# Reading an antibody interface on aspartate 1-decarboxylase

The surface covered by this antibody fragment was a patchwork of strands and loops, with a short stretch of helix, on bacterial aspartate 1-decarboxylase. It offered small nonpolar side chains, several charged and polar groups, and exposed backbone available for hydrogen bonding. All structures and binding effects described here were computed, not measured.

Target sequence: MLSVFLKAKLHHLTVTAAELNYQGSLTLDPDFMEMVGLRQFEKILVANLENGERFETYAIAGHRGSKVCCLNGATAHKGAVGDRVIVFSFCMLDEAEIESHQPRIAVFGDANAVIRRSPI

Starting heavy-chain and light-chain variable domains: VH: EVQLVQSGAEVKKPGESLKISCKGSGYTFTSYDIGWVRQMPGKGLEWMGMIHPLFLESYYSEKFKVQVTISADKSISTAYLQWSSLKASDTAMYYCARANVIQGGFLDYWGQGTLVTVSS VL: DIVMTQTPLSLSVTPGQPASISCRSSQSLIDSYGNKFLHWYLQKPGQSPQLLIYEISNRFSGVPDRFSGSGSGTDFTLKISRVEAEDVGVYYCMQTYELPLTFGQGTKVEIK

The predicted pose of the binder on its target:
């Protein structure tokens, strides 16, 4: 039996851009993705703290070091520059994997600076 | 349409200060980085550094780190390059360019250039 | 720093003939995601640089289809299928894989 568990979380990222004319996705700085083991094209759930929207999309790597968090395509209607979002990804675990599982989490502060990670 | 318009040519003496500008229009200024590129007379292109206008964070090539200051005023969509004390070796053409940090970070739109001449 | 090496540094071409410019990087410009960080610029005489090709092979808006880019890893090529008088200038490759951003030395293209 496989159960769905939290794999990765980017907590309180600030949206830096919203681009309607790009393909629907969320573009993230690969530094952020790598902190939590998030891969390009991985399915993600995004929650917008400012407007309450929740939506599914996939992650795309932007330019490293840019601190980018861009709502692309139809997701550009789900928020605005300056909104705080939470990005989740999930994994399927077999019973033998559950006890050893540690989700990877990064918490962001002002200017998309990382203020905490777990596990280190 | 995306445009970057730079301030006009400058003729200066060694030891003088200078601040040149780059005004962006036709896009969301705070969502893209502005980079500065030097071209010495008869020479190639050198990246000097860039600024993230949303967060007002600047990054420098090591060669230029202590020689110039890169800043922005996001209320007027303008980035700046400045010297506190010019040298004759600062004589060059200076370009600003917009970095597409949502994709591969390439410099997609360029200013017209500002010629800076520093002579005794 | 990533070193970008262009060859040749100078090229004289008869109008209507093809031209080819090589760019080599000191490390791979393709990341583990498959993203590509090699771009080509043209600086025409007396003008600002302009983007021609981004991400190895994509033509920027308004760039004629006689320009094409190819390559992988550390070896990249810009081709002009038939050189026209307006193609005169200095061509630069540039990497955005890591800071600092670095350019090749430039290739000056002239008409014979």
């Amino acid at each position: 039996m496989l159960s769905v568990f939290l794999k990765a979380k980017l907590h309180h990222l600030t949206v830096t851009a919203a681009e309607l004319n790009y393909q629907g996705s969320l573009t993230l700085d690969p530094d952020f993705m790598e902190m939590v083991g998030l891969r390009q094209f991985e399915k993600i759930l995004v929650a917008n703290l400012e407007n309450g929207e929740r939506f599914e999309t996939y992650a795309i790597a932007g330019h490293r070091g840019s601190k980018v968090c861009c709502l692309n395509g139809a997701t550009a209607h789900k928020g605005a520059v300056g909104d705080r979002v939470i990005v989740f990804s999930f994994c399927m675990l077999d019973e033998a994997e559950i006890e050893s599982h540690q989700p990877r989490i990064a918490v962001f502060g002002d200017a998309n600076a990382v203020i905490r990670r777990s596990p280190i | 349409e995306v445009q970057l318009v730079q301030s006009g040519a400058e003729v200066k003496k060694p030891g003088e200060s200078l601040k040149i500008s780059c005004k962006g229009s036709g896009y969301t200024f705070t969502s893209y980085d502005i980079g500065w590129v030097r071209q010495m007379p008869g020479k190639g292109l050198e990246w000097m550094g860039m600024i993230h206008p949303l967060f007002l964070e600047s990054y420098y090539s090591e060669k230029f780190k202590v020689q110039v200051t890169i800043s922005a005023d996001k209320s007027i969509s303008t980035a700046y390059l400045q010297w506190s004390s010019l040298k004759a070796s600062d004589t060059a053409m200076y370009y600003c360019a917009r970095a597409n940090v949502i994709q591969g970070g390439f410099l997609d739109y360029w200013g017209q250039g500002t010629l800076v001449t520093v002579s005794s | 720093d990533i070193v970008m090496t262009q060859t040749p540094l100078s090229l004289s071409v008869t109008p209507g003939q093809p031209a080819s410019i090589s760019c080599r990087s000191s490390q791979s410009l393709i990341d583990s995601y498959g993203n590509k960080f090699l771009h080509w610029y043209l600086q025409k005489p007396g003008q600002s640089p302009q983007l021609l090709i981004y991400e190895i092979s994509n033509r920027f808006s308004g760039v004629p289809d006689r320009f094409s880019g190819s390559g992988s890893g550390t070896d990249f090529t810009l081709k002009i299928s038939r050189v026209e008088a307006e193609d005169v200038g200095v061509y630069y490759c540039m990497q955005t894989y890591e800071l600092p951003l670095t350019f090749g030395q430039g290739t000056k293209v002239e008409i014979k």

Numbering runs sequentially along each chain, without an antibody numbering scheme. Antibody residues are labelled heavy-chain or light-chain, and all others belong to the target. Each variant was built from and compared with the reference, meaning the best design up to that point.

1. With heavy-chain F55Y + heavy-chain Y59W + light-chain T96S, predicted binding weakened. Heavy-chain Tyr55 hydrogen-bonded to Asn112 but lacked the phenylalanine's contact with Thr16, and heavy-chain Trp59 found no lasting partner. Light-chain Ser96 kept a backbone hydrogen bond to His63 without resting against it, while heavy-chain Gln103 lost its own bond there. Any of the three mutations could have been responsible, and the starting design remained the reference.

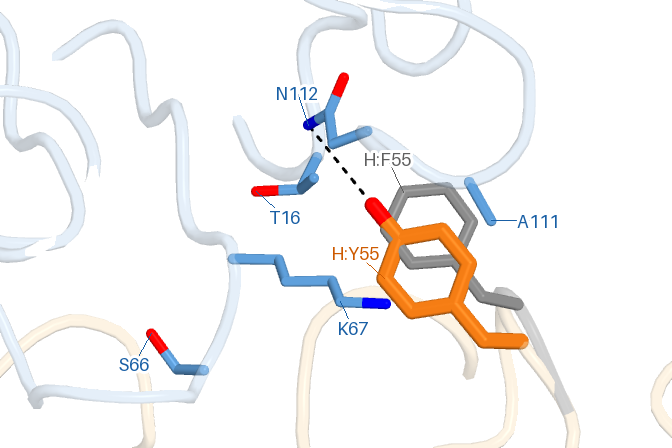
Heavy-chain F55Y is shown with the old side chain in gray, the new one in orange, and target residues including Thr16, Lys67 and Asn112 in blue. Throughout, dashed lines are the polar contacts of just the one model drawn; only those that persist from model to model count as bonds in the text.

2. Given heavy-chain G104T, modelled binding to the target rose. The glycine, in the third heavy-chain binding loop (CDR-H3), had only grazed His63, whereas the threonine formed a backbone hydrogen bond to it. Threonine allows a backbone less freedom than glycine, so it may have steadied the loop in a suitable shape. This variant became the reference.

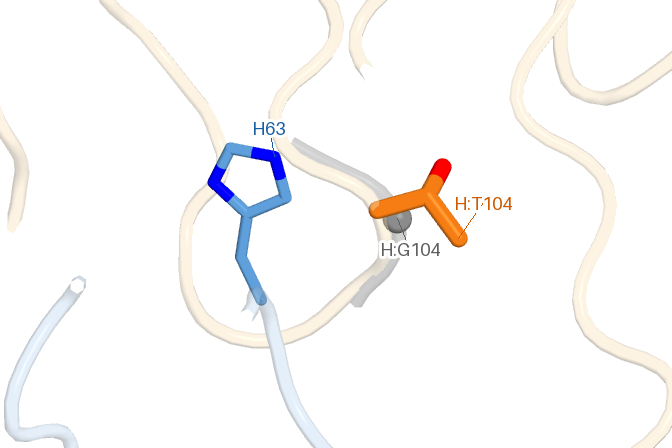
Heavy-chain G104T is shown beside target His63.

3. Relative to the reference, heavy-chain D33F made the predicted interaction much stronger. The aspartate in CDR-H1 had made no steady contact, while the phenylalanine lay against Ser66. The gain could have come from that packing, from removing a charge that was costly to bury, or from both. The mutation was carried forward.

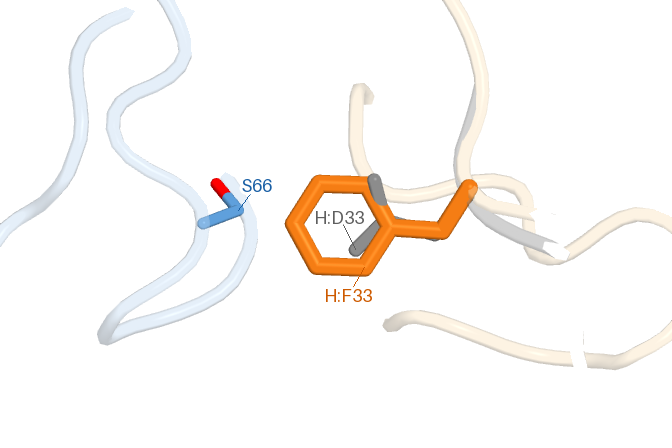
Heavy-chain D33F is shown beside target Ser66.

4. With light-chain T96K in place, computed binding fell. The lysine in CDR-L3 kept the backbone bond to His63 and added packing and another hydrogen bond, and light-chain Asn35 gained a bond to the Ala61 backbone. However, heavy-chain Val101 and heavy-chain Thr104 both lost their backbone bonds to His63. The long side chain seemed to gain its contacts at the expense of CDR-H3, and it was not kept.

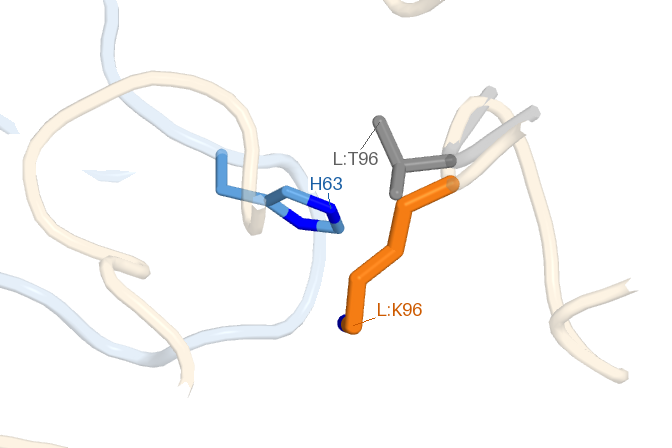
Light-chain T96K is shown with target His63.

5. Checked in silico, heavy-chain F33L + heavy-chain I102P + light-chain F37N looked like a large downgrade. Heavy-chain Ile102 had nestled among Ala17, Glu19, Tyr22, Thr27 and Cys70, and proline retained only Cys70. Heavy-chain Leu33 scarcely reached Ser66, and light-chain Asn37 gave up the phenylalanine's contact with His63. New hydrogen bonds elsewhere, to Tyr22 and Ala61, apparently could not offset thinner packing at three sites. The reference stood.

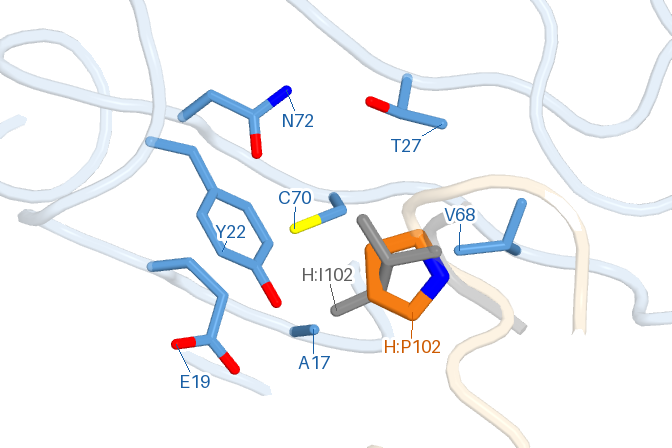
Heavy-chain I102P is shown among target residues including Ala17, Tyr22, Thr27 and Cys70.

6. Once the antibody acquired heavy-chain E57W, the complex was predicted to be far less stable. The glutamate in CDR-H2 had formed a salt bridge with Lys67. Tryptophan leaned on Lys67 and Ala111 but offered no opposite charge. Its bulk may also have disturbed its neighbours, since heavy-chain Leu54 came away from Thr16 and Val81, and heavy-chain Phe55 from Lys67. The glutamate stayed.

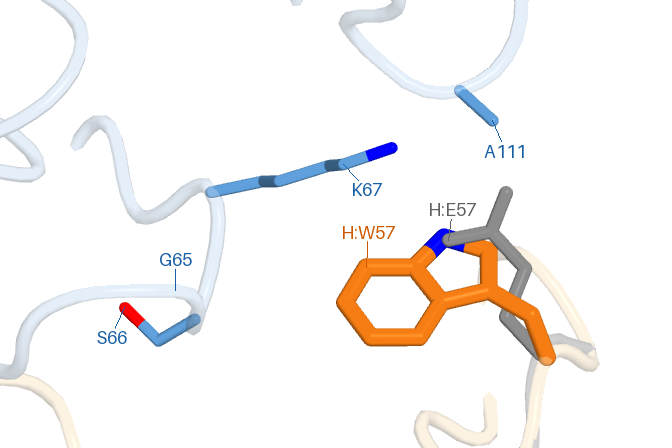
Heavy-chain E57W is shown with target Gly65, Ser66, Lys67 and Ala111.

7. With light-chain Y33V, modelled binding weakened. The tyrosine in CDR-L1 had covered Pro30, Gln40 and Ala61, with a hydrogen bond to Glu34 and a backbone bond to Gln40. Valine held none of these, probably because it lacked the reach and hydroxyl of tyrosine. Light-chain Phe37 also slipped from His63, and the variant was set aside.

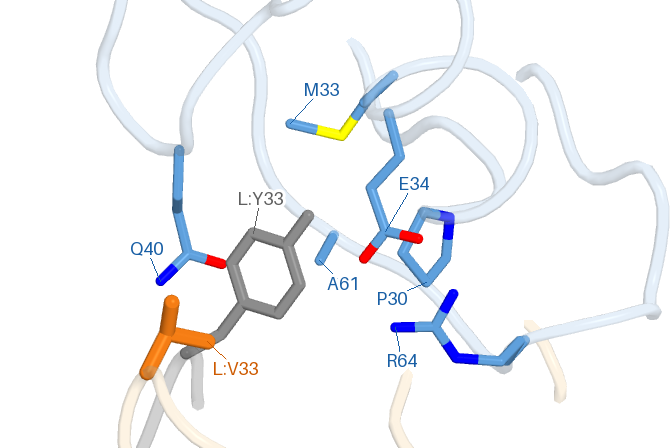
Light-chain Y33V is shown with target residues including Pro30, Glu34, Gln40 and Ala61.

8. Given heavy-chain S31E + L54Y + N100G, predicted binding dropped sharply. In the reference, heavy-chain Ser31 had bonded to the Thr16 backbone, heavy-chain Leu54 had touched Thr16 and Val81, and heavy-chain Asn100 had bonded to Tyr22. The variant could not be placed reliably on the target, so its contacts were unknown. Altering all three heavy-chain loops together may have removed too much support, and none of the mutations was kept.

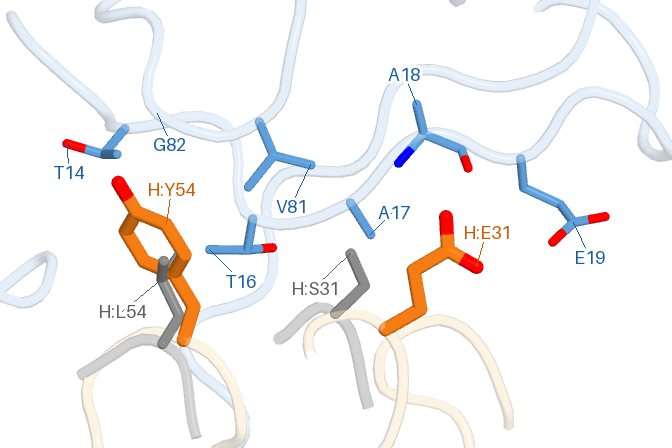
Heavy-chain L54Y + S31E is shown with target residues including Thr16, Ala17, Glu19 and Val81.

9. Compared with the reference, heavy-chain F33D + heavy-chain I102E + light-chain E98G made the computed interaction much weaker. No dependable bound arrangement emerged. Light-chain Glu98 had made no steady contact, but the other two mutations put acids where hydrophobic side chains had met Ser66 and the patch around Tyr22. The cost of burying those charges was a plausible cause. The reference was unchanged.

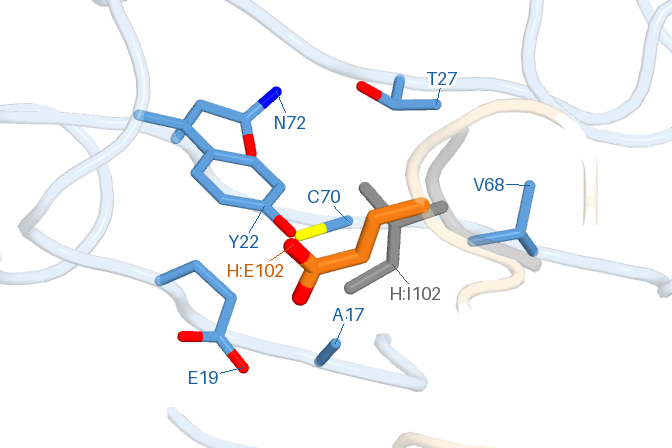
Heavy-chain I102E, with the variant laid onto the earlier design's pose, is shown near target Glu19, Tyr22, Thr27 and Cys70.

10. With heavy-chain I102D in place, predicted binding fell steeply. Again the model gave no trustworthy placement, but this time a single mutation was responsible. Aspartate probably could not replace the isoleucine's nonpolar contact with Ala17, Tyr22, Thr27 and Cys70, and it would have brought a negative charge close to Glu19. Isoleucine was retained.

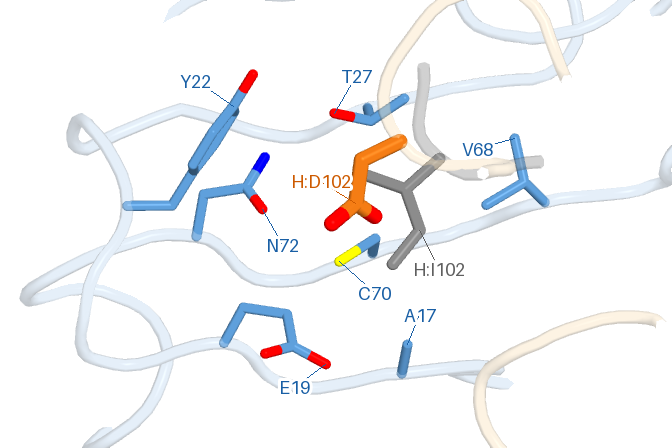
Heavy-chain I102D is shown with target residues including Ala17, Glu19, Tyr22 and Cys70.

11. Checked in silico, heavy-chain T30V + heavy-chain F33N + light-chain F37L looked like a wash. Heavy-chain Val30 stayed at the fringe, heavy-chain Asn33 lost the Ser66 contact, and light-chain Leu37 only brushed His63. That two aromatic rings could go at little net cost hinted that variant 3 owed much to removing the aspartate, although the three mutations could have offset one another. The reference stayed as it was.

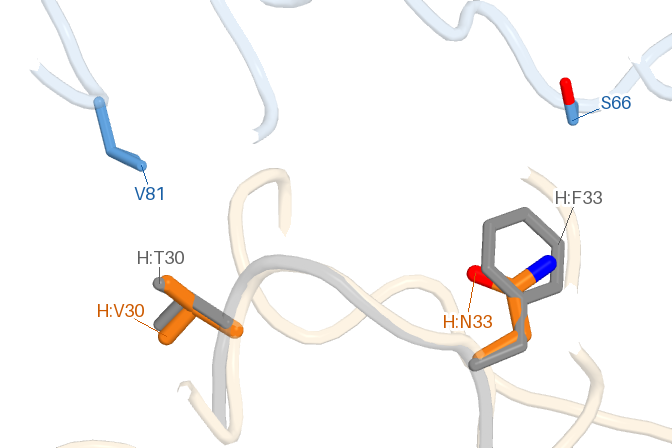
Heavy-chain T30V + F33N is shown with target Ser66 and Val81.

12. Once the antibody acquired heavy-chain Q103L, the modelled complex was about as stable as before. Leucine gave up the glutamine's hydrogen bond to Tyr22 but preserved the bond between its own backbone and that of His63. This suggested that the side-chain bond contributed little here. The mutation was not carried forward.

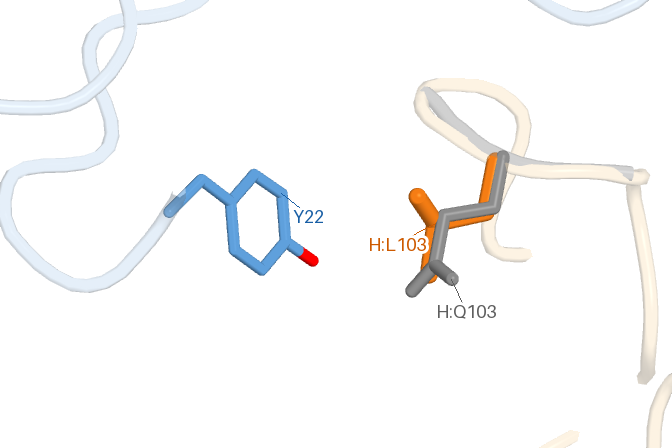
Heavy-chain Q103L is shown beside target Tyr22.

13. With heavy-chain N100I + heavy-chain I102V + light-chain N35R, predicted binding weakened greatly. Heavy-chain Ile100 could not make the asparagine's hydrogen bond to Tyr22, and the shorter heavy-chain Val102 no longer reached Ala17 or Glu19. Light-chain Arg35 gained bonds to the backbone of Ala61 and Gly62, but light-chain Tyr33 lost its bond to Gln40 and heavy-chain Gln103 its bond to Tyr22. The losses seemed to outweigh the gains, though no single mutation could be blamed, and all were dropped.

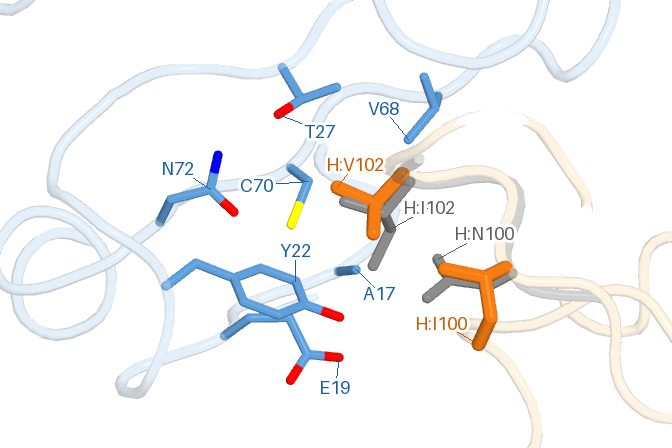
Heavy-chain I102V + N100I is shown with target residues including Ala17, Glu19, Tyr22 and Thr27.

14. Given light-chain T96N, computed binding dropped sharply. Asparagine kept the backbone bond to His63, but heavy-chain Val101 lost both its bond and its packing there, and heavy-chain Tyr32 stopped resting on Glu19. As with lysine, the damage appeared indirect, suggesting that threonine helped hold His63 and CDR-H3 together. The contacts did not fully explain the size of the drop. Threonine stayed.

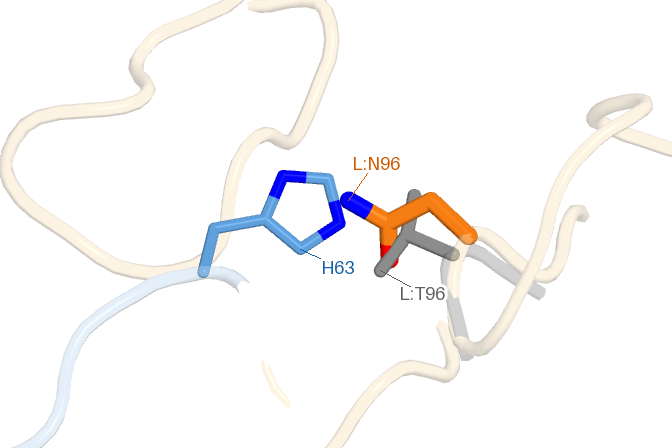
Light-chain T96N is shown beside target His63.

15. Relative to the reference, heavy-chain T30V + heavy-chain H52N + light-chain L101A made the predicted interaction stronger. Both heavy-chain positions lost a faint touch on Thr16 and kept only marginal contact, with Val81 and Ser66 respectively. Light-chain position 101 had no steady target contact before or after. The contacts did not explain the gain, and none of the mutations was tested alone. All three were carried forward.

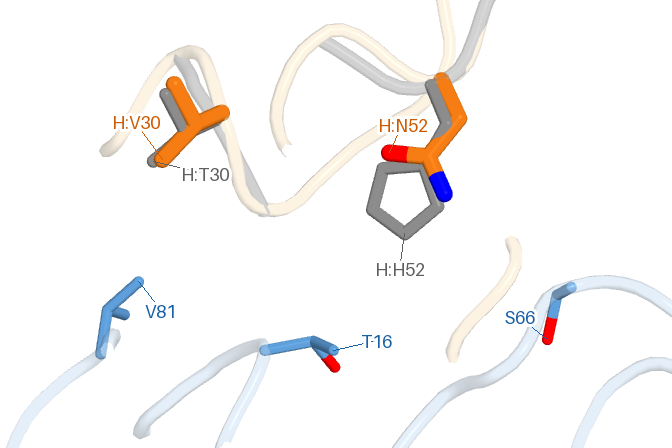
Heavy-chain H52N + T30V is shown with target Thr16, Ser66 and Val81.

Variant 15 was the best design overall, combining heavy-chain T30V + D33F + H52N + G104T with light-chain L101A. Its predicted binding ranked far above that of the starting design, and its interface was modelled with confidence.

Final sequence: VH: EVQLVQSGAEVKKPGESLKISCKGSGYTFVSYFIGWVRQMPGKGLEWMGMINPLFLESYYSEKFKVQVTISADKSISTAYLQWSSLKASDTAMYYCARANVIQTGFLDYWGQGTLVTVSS VL: DIVMTQTPLSLSVTPGQPASISCRSSQSLIDSYGNKFLHWYLQKPGQSPQLLIYEISNRFSGVPDRFSGSGSGTDFTLKISRVEAEDVGVYYCMQTYELPATFGQGTKVEIK

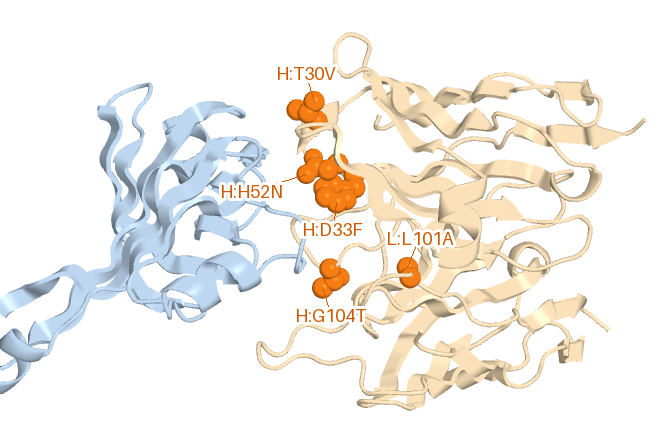
The whole final complex is shown with the target in pale blue, the antibody in pale orange, and side chains that differ from the start as orange spheres.

For this target, the predictions favored a binder anchored by heavy-chain Ile102, a hydrophobic side chain large enough to span the patch formed by Ala17, Glu19, Tyr22, Thr27 and Cys70. They also favored an acid at heavy-chain position 57 to pair with Lys67, and a tyrosine at light-chain position 33 to reach Pro30, Glu34 and Gln40. Around His63 they preferred a network of backbone hydrogen bonds from heavy-chain positions 101, 103 and 104 and light-chain position 96, with threonine at the last two.

An uncharged residue suited heavy-chain position 33, where phenylalanine had the clearest support, while heavy-chain position 103 accepted either glutamine or leucine. Heavy-chain Ser31, Leu54 and Phe55 around Thr16, and heavy-chain Asn100 beside Tyr22, looked worth keeping, though they were changed only in combinations. The predictions argued against an acid at heavy-chain position 33 or 102, against trading the salt bridge for bulk, and against shrinking light-chain Tyr33. They also disfavored extra side-chain contacts that came at the cost of the backbone bonds to His63.